User: A leucine sits near the end of a helix in my target, chemotaxis protein CheC from Bacillota, facing phenylalanines on a 64-residue minibinder.

Target: MDATRLDALRELATIGAGNAARALSELYGDRLVNVSIPAVRVVPLARVAEEVGGDRPVSAVVMPVGGRGGWICLIFADDGLERLCRPLVPGGEPELLRSGAVEVGNITLTAYLDALATLTDRPLRPGPPEPVEDSAASLMTSLLAASQSVGDVILMSTQFELDGSRLEGQLVYLPVRRDLEALLERLGMGA

Starting binder: DDELLSDEERYEEIVRFYEEMSEPVREAGREPTPAEEFVKKFPGYEDRLRERLREFDEEERRRR

Structure prediction before any mutation:
């Protein structure tokens, strides 16, 4: 990996994790210890399905970006999204957990969109988030169907540390063509 | 305008996705999603995809 590409990936990870930790601290308070992104990659969308679990169940929040067929989502294995939100809902009521999932997803995804917008020097407007439960493969297929992506996506491994528990998720950004081109130029992969 | 995929570009990305998603499933000894089920997620492309992906699935079977 050349130095320019490595620097851009570090910048994205640093800005995104910082934005997310700051924004989520308003919600979680001292219970949130850390948010980190150990890896950022550009991969085909088809590869994400197998990496996240293939036919295994996932819980996710999905959000349109920019109104022209871009999407971003935060994905956890099994009920990981509910587990992330559990500290916010002391009574554990399912409808409040769903509402909390939407709020946490919106905050987290918007924080990373801010980092992506900074890296690509393009505005990336969040749309309304929705929680989804599906298999990883079915979710990725549905995102392809809803998107105007060219098939390559940004995959960010994400870790949340809450009260001594660690939750690992995957954040996937499906850019429209022009946004992907801007990102690839920053990473030194443009034509 | 320049940000949207043409119908041909979108069709080709859908085909590429199916092929790339199916390969690791077959390598793991599992059955990939049948083309008939997959194409239902893409209204407007169903007939064209069905023909193309059935040909792909048939070629993969003959390779064995």

What is that leucine's neighborhood?

Advisor: It is the target's Leu144, on a helix with Thr141 and Ala145 that leads into the Ser147–Asp152 loop. Every structure and binding verdict here comes from computation, not experiment. Each trial alters the template, the best binder so far.

User: Assume R10Y is introduced. Is binding predicted to drop?

Advisor: No, it is predicted to stay level, so the template stands. Arg10, on the binder's first helix, hydrogen-bonds to the backbone of the target's Ala145 and Ser147. Tyrosine bonds to that of Leu144 and Ala145 instead and rests against Ser147 and Gln148, apparently an even trade.

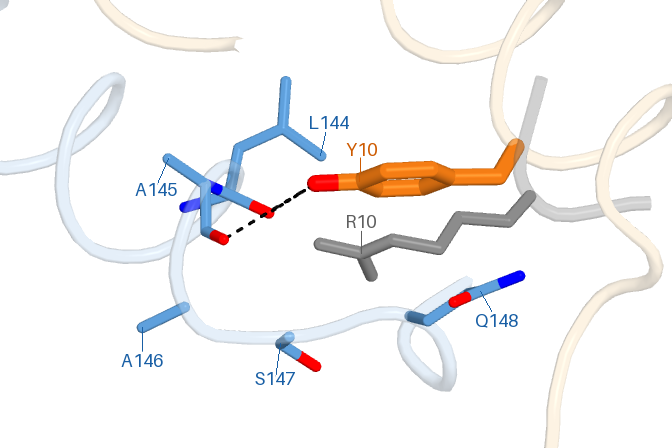
R10Y near Leu144–Gln148, with the old side chain gray, the new one orange and target residues blue. These views use one predicted model apiece and draw its polar contacts as dashes; the discussion ignores those that don't recur across predictions.

User: Does R10A undermine what the template does well?

Advisor: Yes, predicted binding weakens. Alanine has no side-chain hydrogen-bond donor and keeps no steady hold on the target.

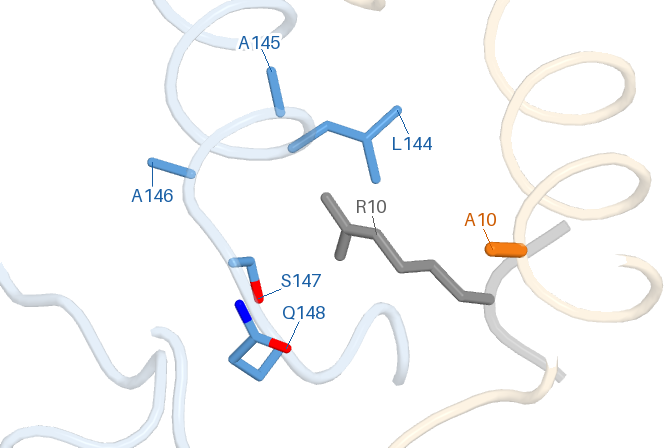
R10A beside the target's Leu144–Gln148.

User: Rank R10K against the template: which binds more strongly?

Advisor: The variant is predicted stronger and becomes the template. Lysine bonds to the target backbone at Leu144 as well as Ala145 and Ser147, while binder Glu13 gains a bond to the backbone of target Gly151. A flexible, positive tip plausibly suits the carbonyls exposed where a helix ends.

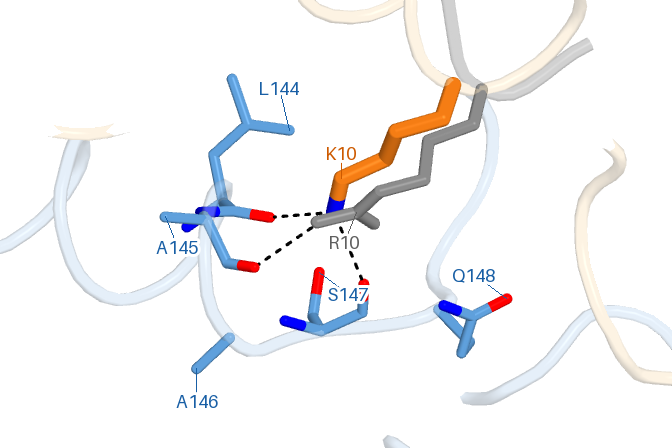
R10K beside the target's Leu144–Gln148.

User: With D2P, is binding predicted to drop?

Advisor: No, it is expected to hold, and Asp2 stays. In the binder's opening loop, it only grazes the target's Arg177 and Arg178, and proline grazes Arg177, so little seems at stake.

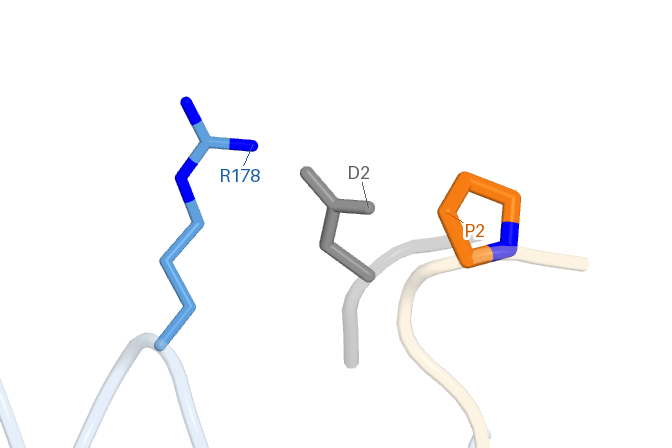
D2P near the target's Arg178.

User: Does K41T undermine the template?

Advisor: No, it keeps pace in the predictions, without replacing it. Lys41, on the binder's second helix, hydrogen-bonds to the target's Ser138 and Ser142 and leans on Thr141. Threonine keeps only the Thr141 contact, suggesting those bonds are dispensable.

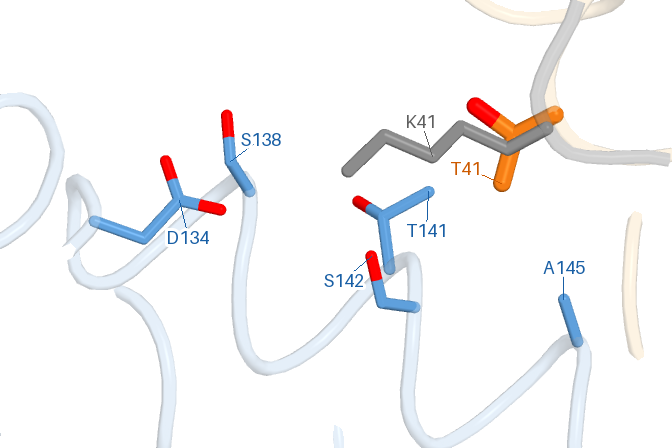
K41T near the target's Ser138, Thr141 and Ser142.

User: Which binds more strongly, K10V or the template?

Advisor: The template, by a wide predicted margin. The variant cannot be placed reliably on the target, so its contacts are unknown. Short, branched valine presumably cannot replace lysine's bonds to the backbone.

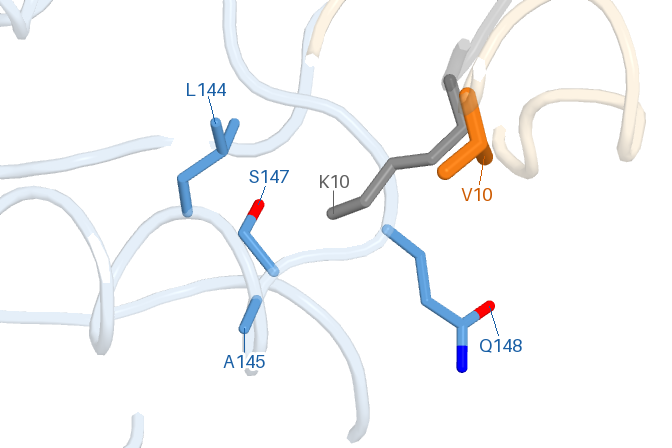
K10V near the target's Leu144, Ala145 and Ser147.

User: Suppose F42Y goes in. Is binding predicted to drop?

Advisor: Yes, sharply, and no dependable bound arrangement emerges. Phe42, in a loop after the binder's second helix, lies against the target's Thr141, Leu144 and Ala145. That largely nonpolar patch may have no room or partner for an added hydroxyl.

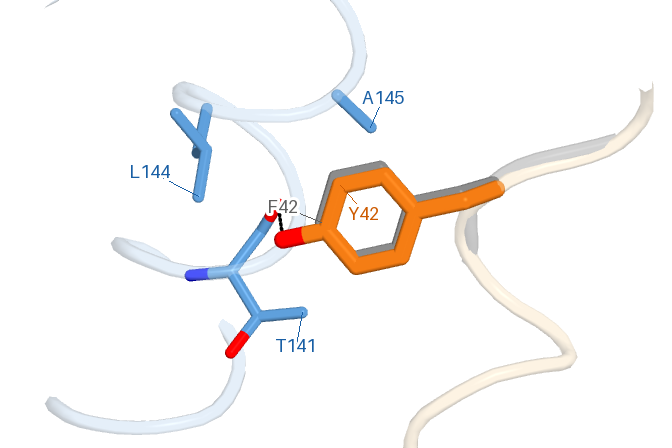
F42Y facing the target's Thr141, Leu144 and Ala145.

User: Does E20P undercut the template?

Advisor: Yes, predicted binding falls. Binder Glu20 only brushes the target's Pro44 and Ala46. Proline settles against Ala46, but binder Lys41 loses its bond to the backbone of target Ser138. Proline may distort the first helix, where it sits.

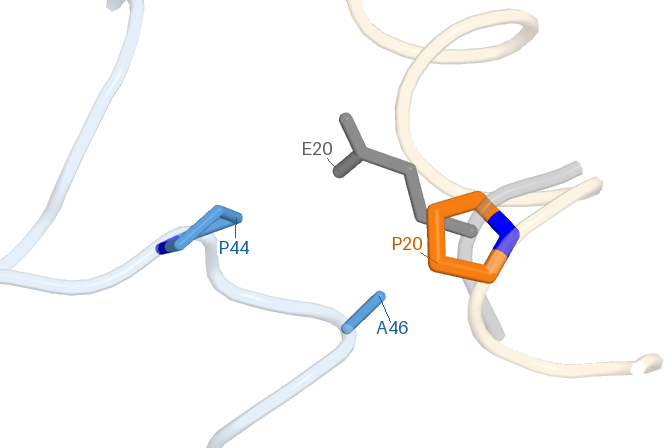
E20P near the target's Pro44 and Ala46.

User: How does F42L rank against the template?

Advisor: The template is predicted far stronger. Leucine keeps the target's Ala145 but loses Thr141 and Leu144. Binder Ile14 picks up Leu144, while Glu13 and Lys41 lose contacts. Given the tyrosine result too, this patch seems to need phenylalanine's particular shape and nonpolar edge.

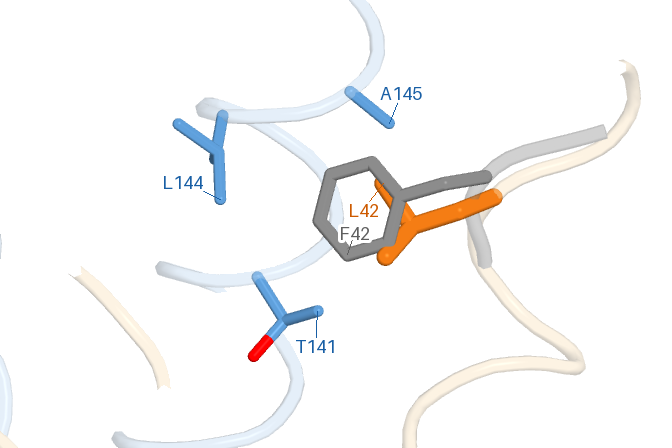
F42L facing the target's Thr141, Leu144 and Ala145.

User: Assume F17L. Is binding predicted to drop?

Advisor: No, it is predicted to stay level, and Phe17 remains. From the binder's first helix, its ring covers the target's Leu45, Ala46, Met140, Thr141 and Leu144. Leucine misses only Met140, and binder Ile14 gains contact with Leu144, perhaps compensating.

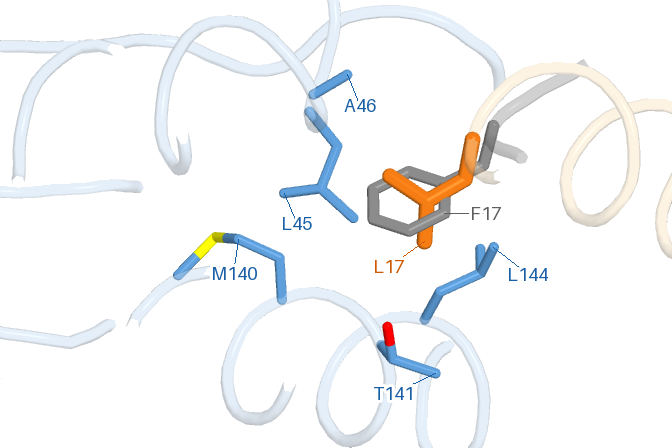
F17L among the target's Leu45, Met140 and Leu144.

User: Does K41R undermine the template?

Advisor: Yes, it is predicted to bind less well. Arginine makes the same contacts as lysine with the target's Ser138, Thr141 and Ser142, so they do not explain the loss.

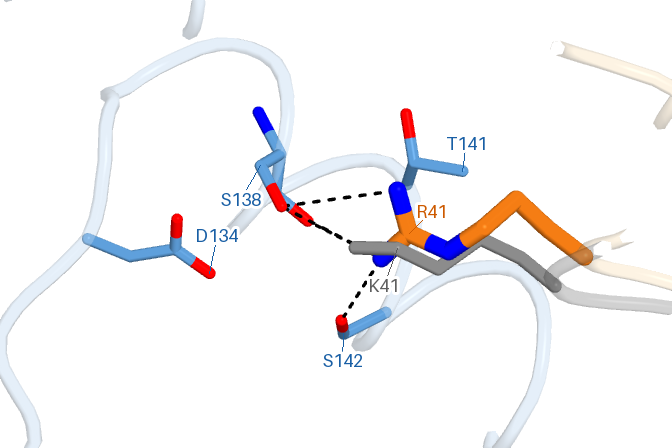
K41R near the target's Ser138, Thr141 and Ser142.

User: Rank M21Q against the template.

Advisor: The variant is predicted stronger and takes over as template. Met21, on the binder's first helix, skims the target's Ala46, Ala137 and Thr141; glutamine skims only Ala46. Binder Pro24 now meets target Arg47 and binder Arg30 leans on target Asp55, while Phe17 loses Thr141. The benefit may be indirect, through a shift in seating.

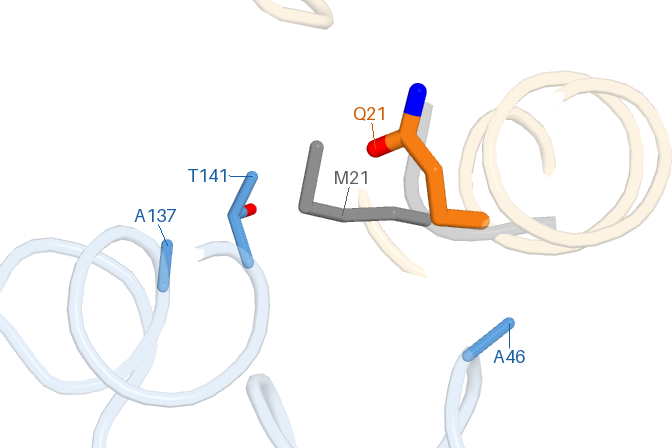
M21Q near the target's Ala46, Ala137 and Thr141.

User: If F17T is introduced, is binding predicted to drop?

Advisor: Yes, steeply. Threonine keeps the target's Ala46 and Leu144 but loses Leu45 and Met140. Neighboring binder residues gain contacts, yet others go, including the salt bridge from binder Arg30 to target Glu50. A small polar side chain probably leaves this hydrophobic surface underfilled.

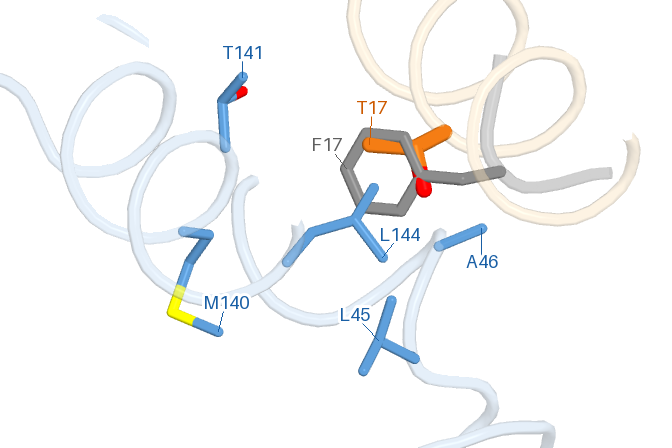
F17T among the target's Leu45, Met140 and Leu144.

User: Does F17G undermine the template?

Advisor: Yes, predicted binding falls heavily, with no trustworthy placement on the target. Glycine removes the hydrophobic side chain altogether and may also loosen the helix.

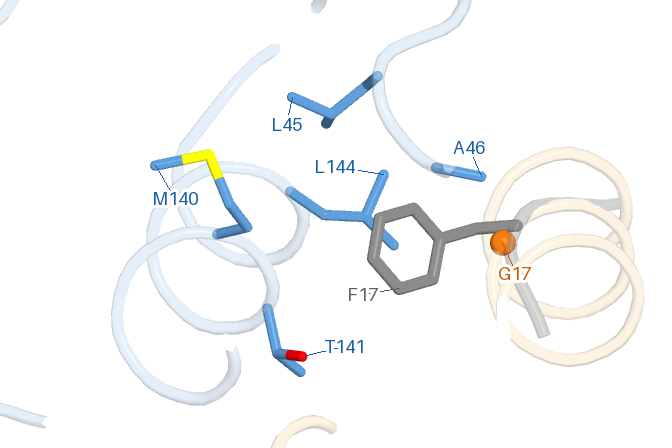
F17G laid onto the template's pose, near the target's Leu45, Met140 and Leu144.

User: Which binds more strongly, P24L or the template?

Advisor: The variant, by prediction, and it becomes the template. Pro24, on the binder's first helix, touches the target's Arg47 and Glu50. Leucine keeps both and adds Ala46, although binder Arg30 stops leaning on target Asp55. Its longer nonpolar reach likely covers that target helix better.

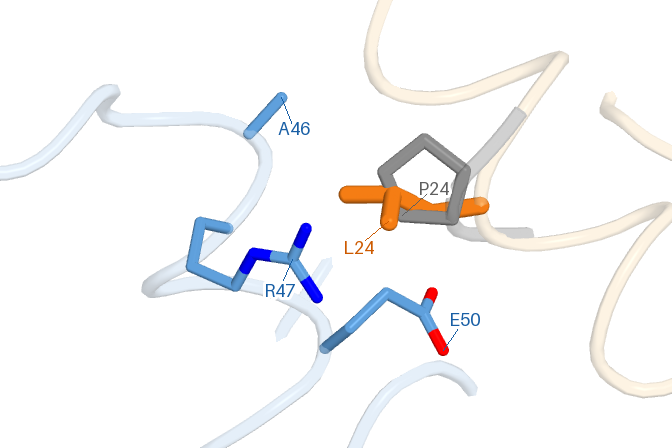
P24L against the target's Ala46, Arg47 and Glu50.

User: Assume R16K is made. Is binding predicted to drop?

Advisor: No, it is expected to stay level, and Arg16 is kept. From the binder's first helix, arginine bonds to the backbone of target Gly151 and forms a salt bridge with Asp152. Lysine holds neither steadily, so these contacts seem to add little.

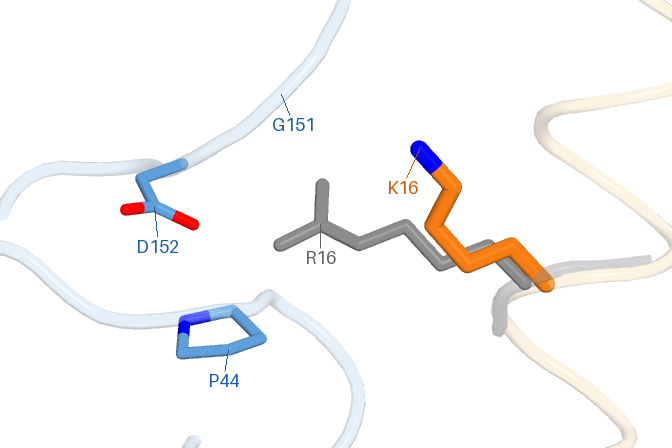
R16K near the target's Gly151 and Asp152.

User: Does E9P undermine the template?

Advisor: Yes, predicted binding declines. Glu9, early in the binder's first helix, forms a salt bridge with target Arg177, which proline cannot. Binder Asp1, Glu3 and Leu4 also lose contacts with the target's Arg68, Arg178 and Gln148, respectively. Lost charge and an altered backbone could both contribute.

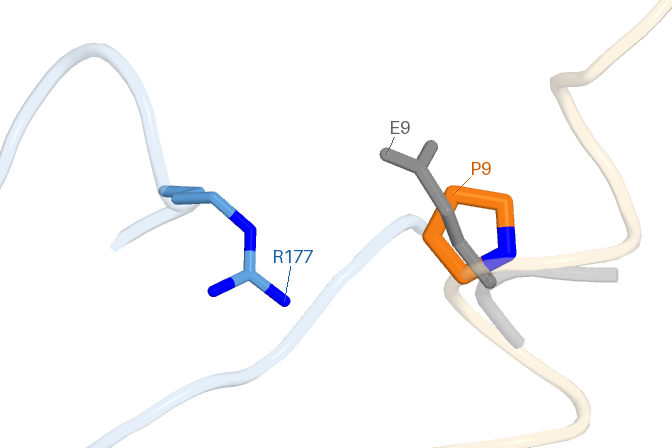
E9P near the target's Arg177.

User: Rank F17L against the present template.

Advisor: The template is predicted stronger. Leucine again retains the target's Leu45, Ala46, Thr141 and Leu144 and misses Met140, but this time binder Ile14 gains nothing. The same swap tied before M21Q and P24L, so its tolerance appears to depend on the surrounding design.

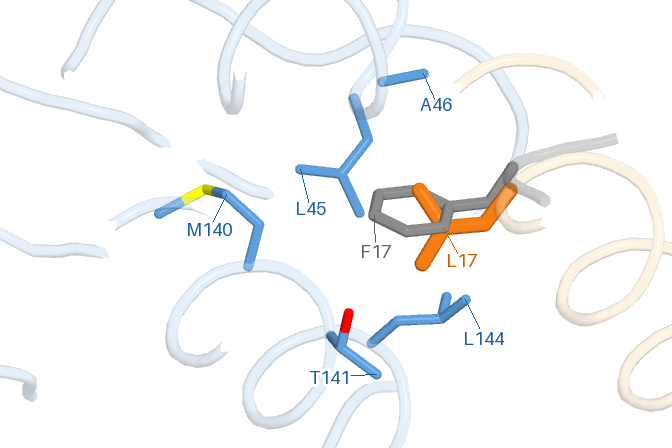
F17L among the target's Leu45, Met140 and Leu144.

User: Which design comes out best?

Advisor: The one carrying R10K+M21Q+P24L, predicted to bind far better than the start, with a confidently modelled interface.

Final binder: DDELLSDEEKYEEIVRFYEEQSELVREAGREPTPAEEFVKKFPGYEDRLRERLREFDEEERRRR

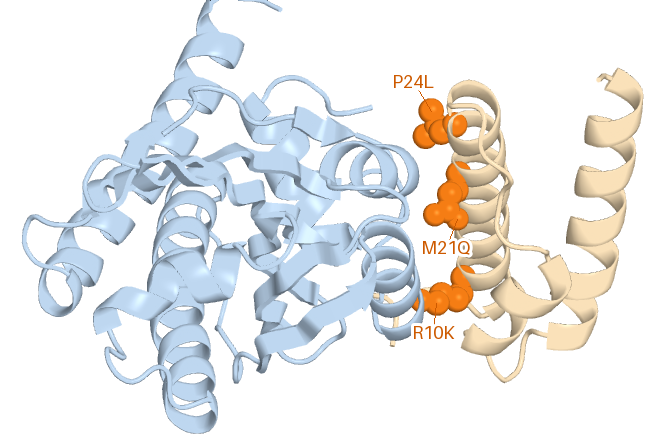
The final complex, with the target pale blue, the binder pale orange and side chains changed from the start as orange spheres.

User: What does this target want from a binder?

Advisor: The predictions favor phenylalanines at binder positions 17 and 42, covering the nonpolar surface around the target's Leu144. Position 17 needs hydrophobic bulk, with leucine only sometimes sufficient, while 42 accepts neither leucine nor tyrosine. Position 10 wants a long hydrogen-bond donor for the backbone at the end of that target helix, lysine doing best. Leucine at 24, glutamine at 21 and retaining glutamate at 9 are also favored, whereas the polar contacts of Arg16 and Lys41 look optional.

The predictions disfavor small side chains at 10 or 17, proline at 9 or 20, and arginine at 41.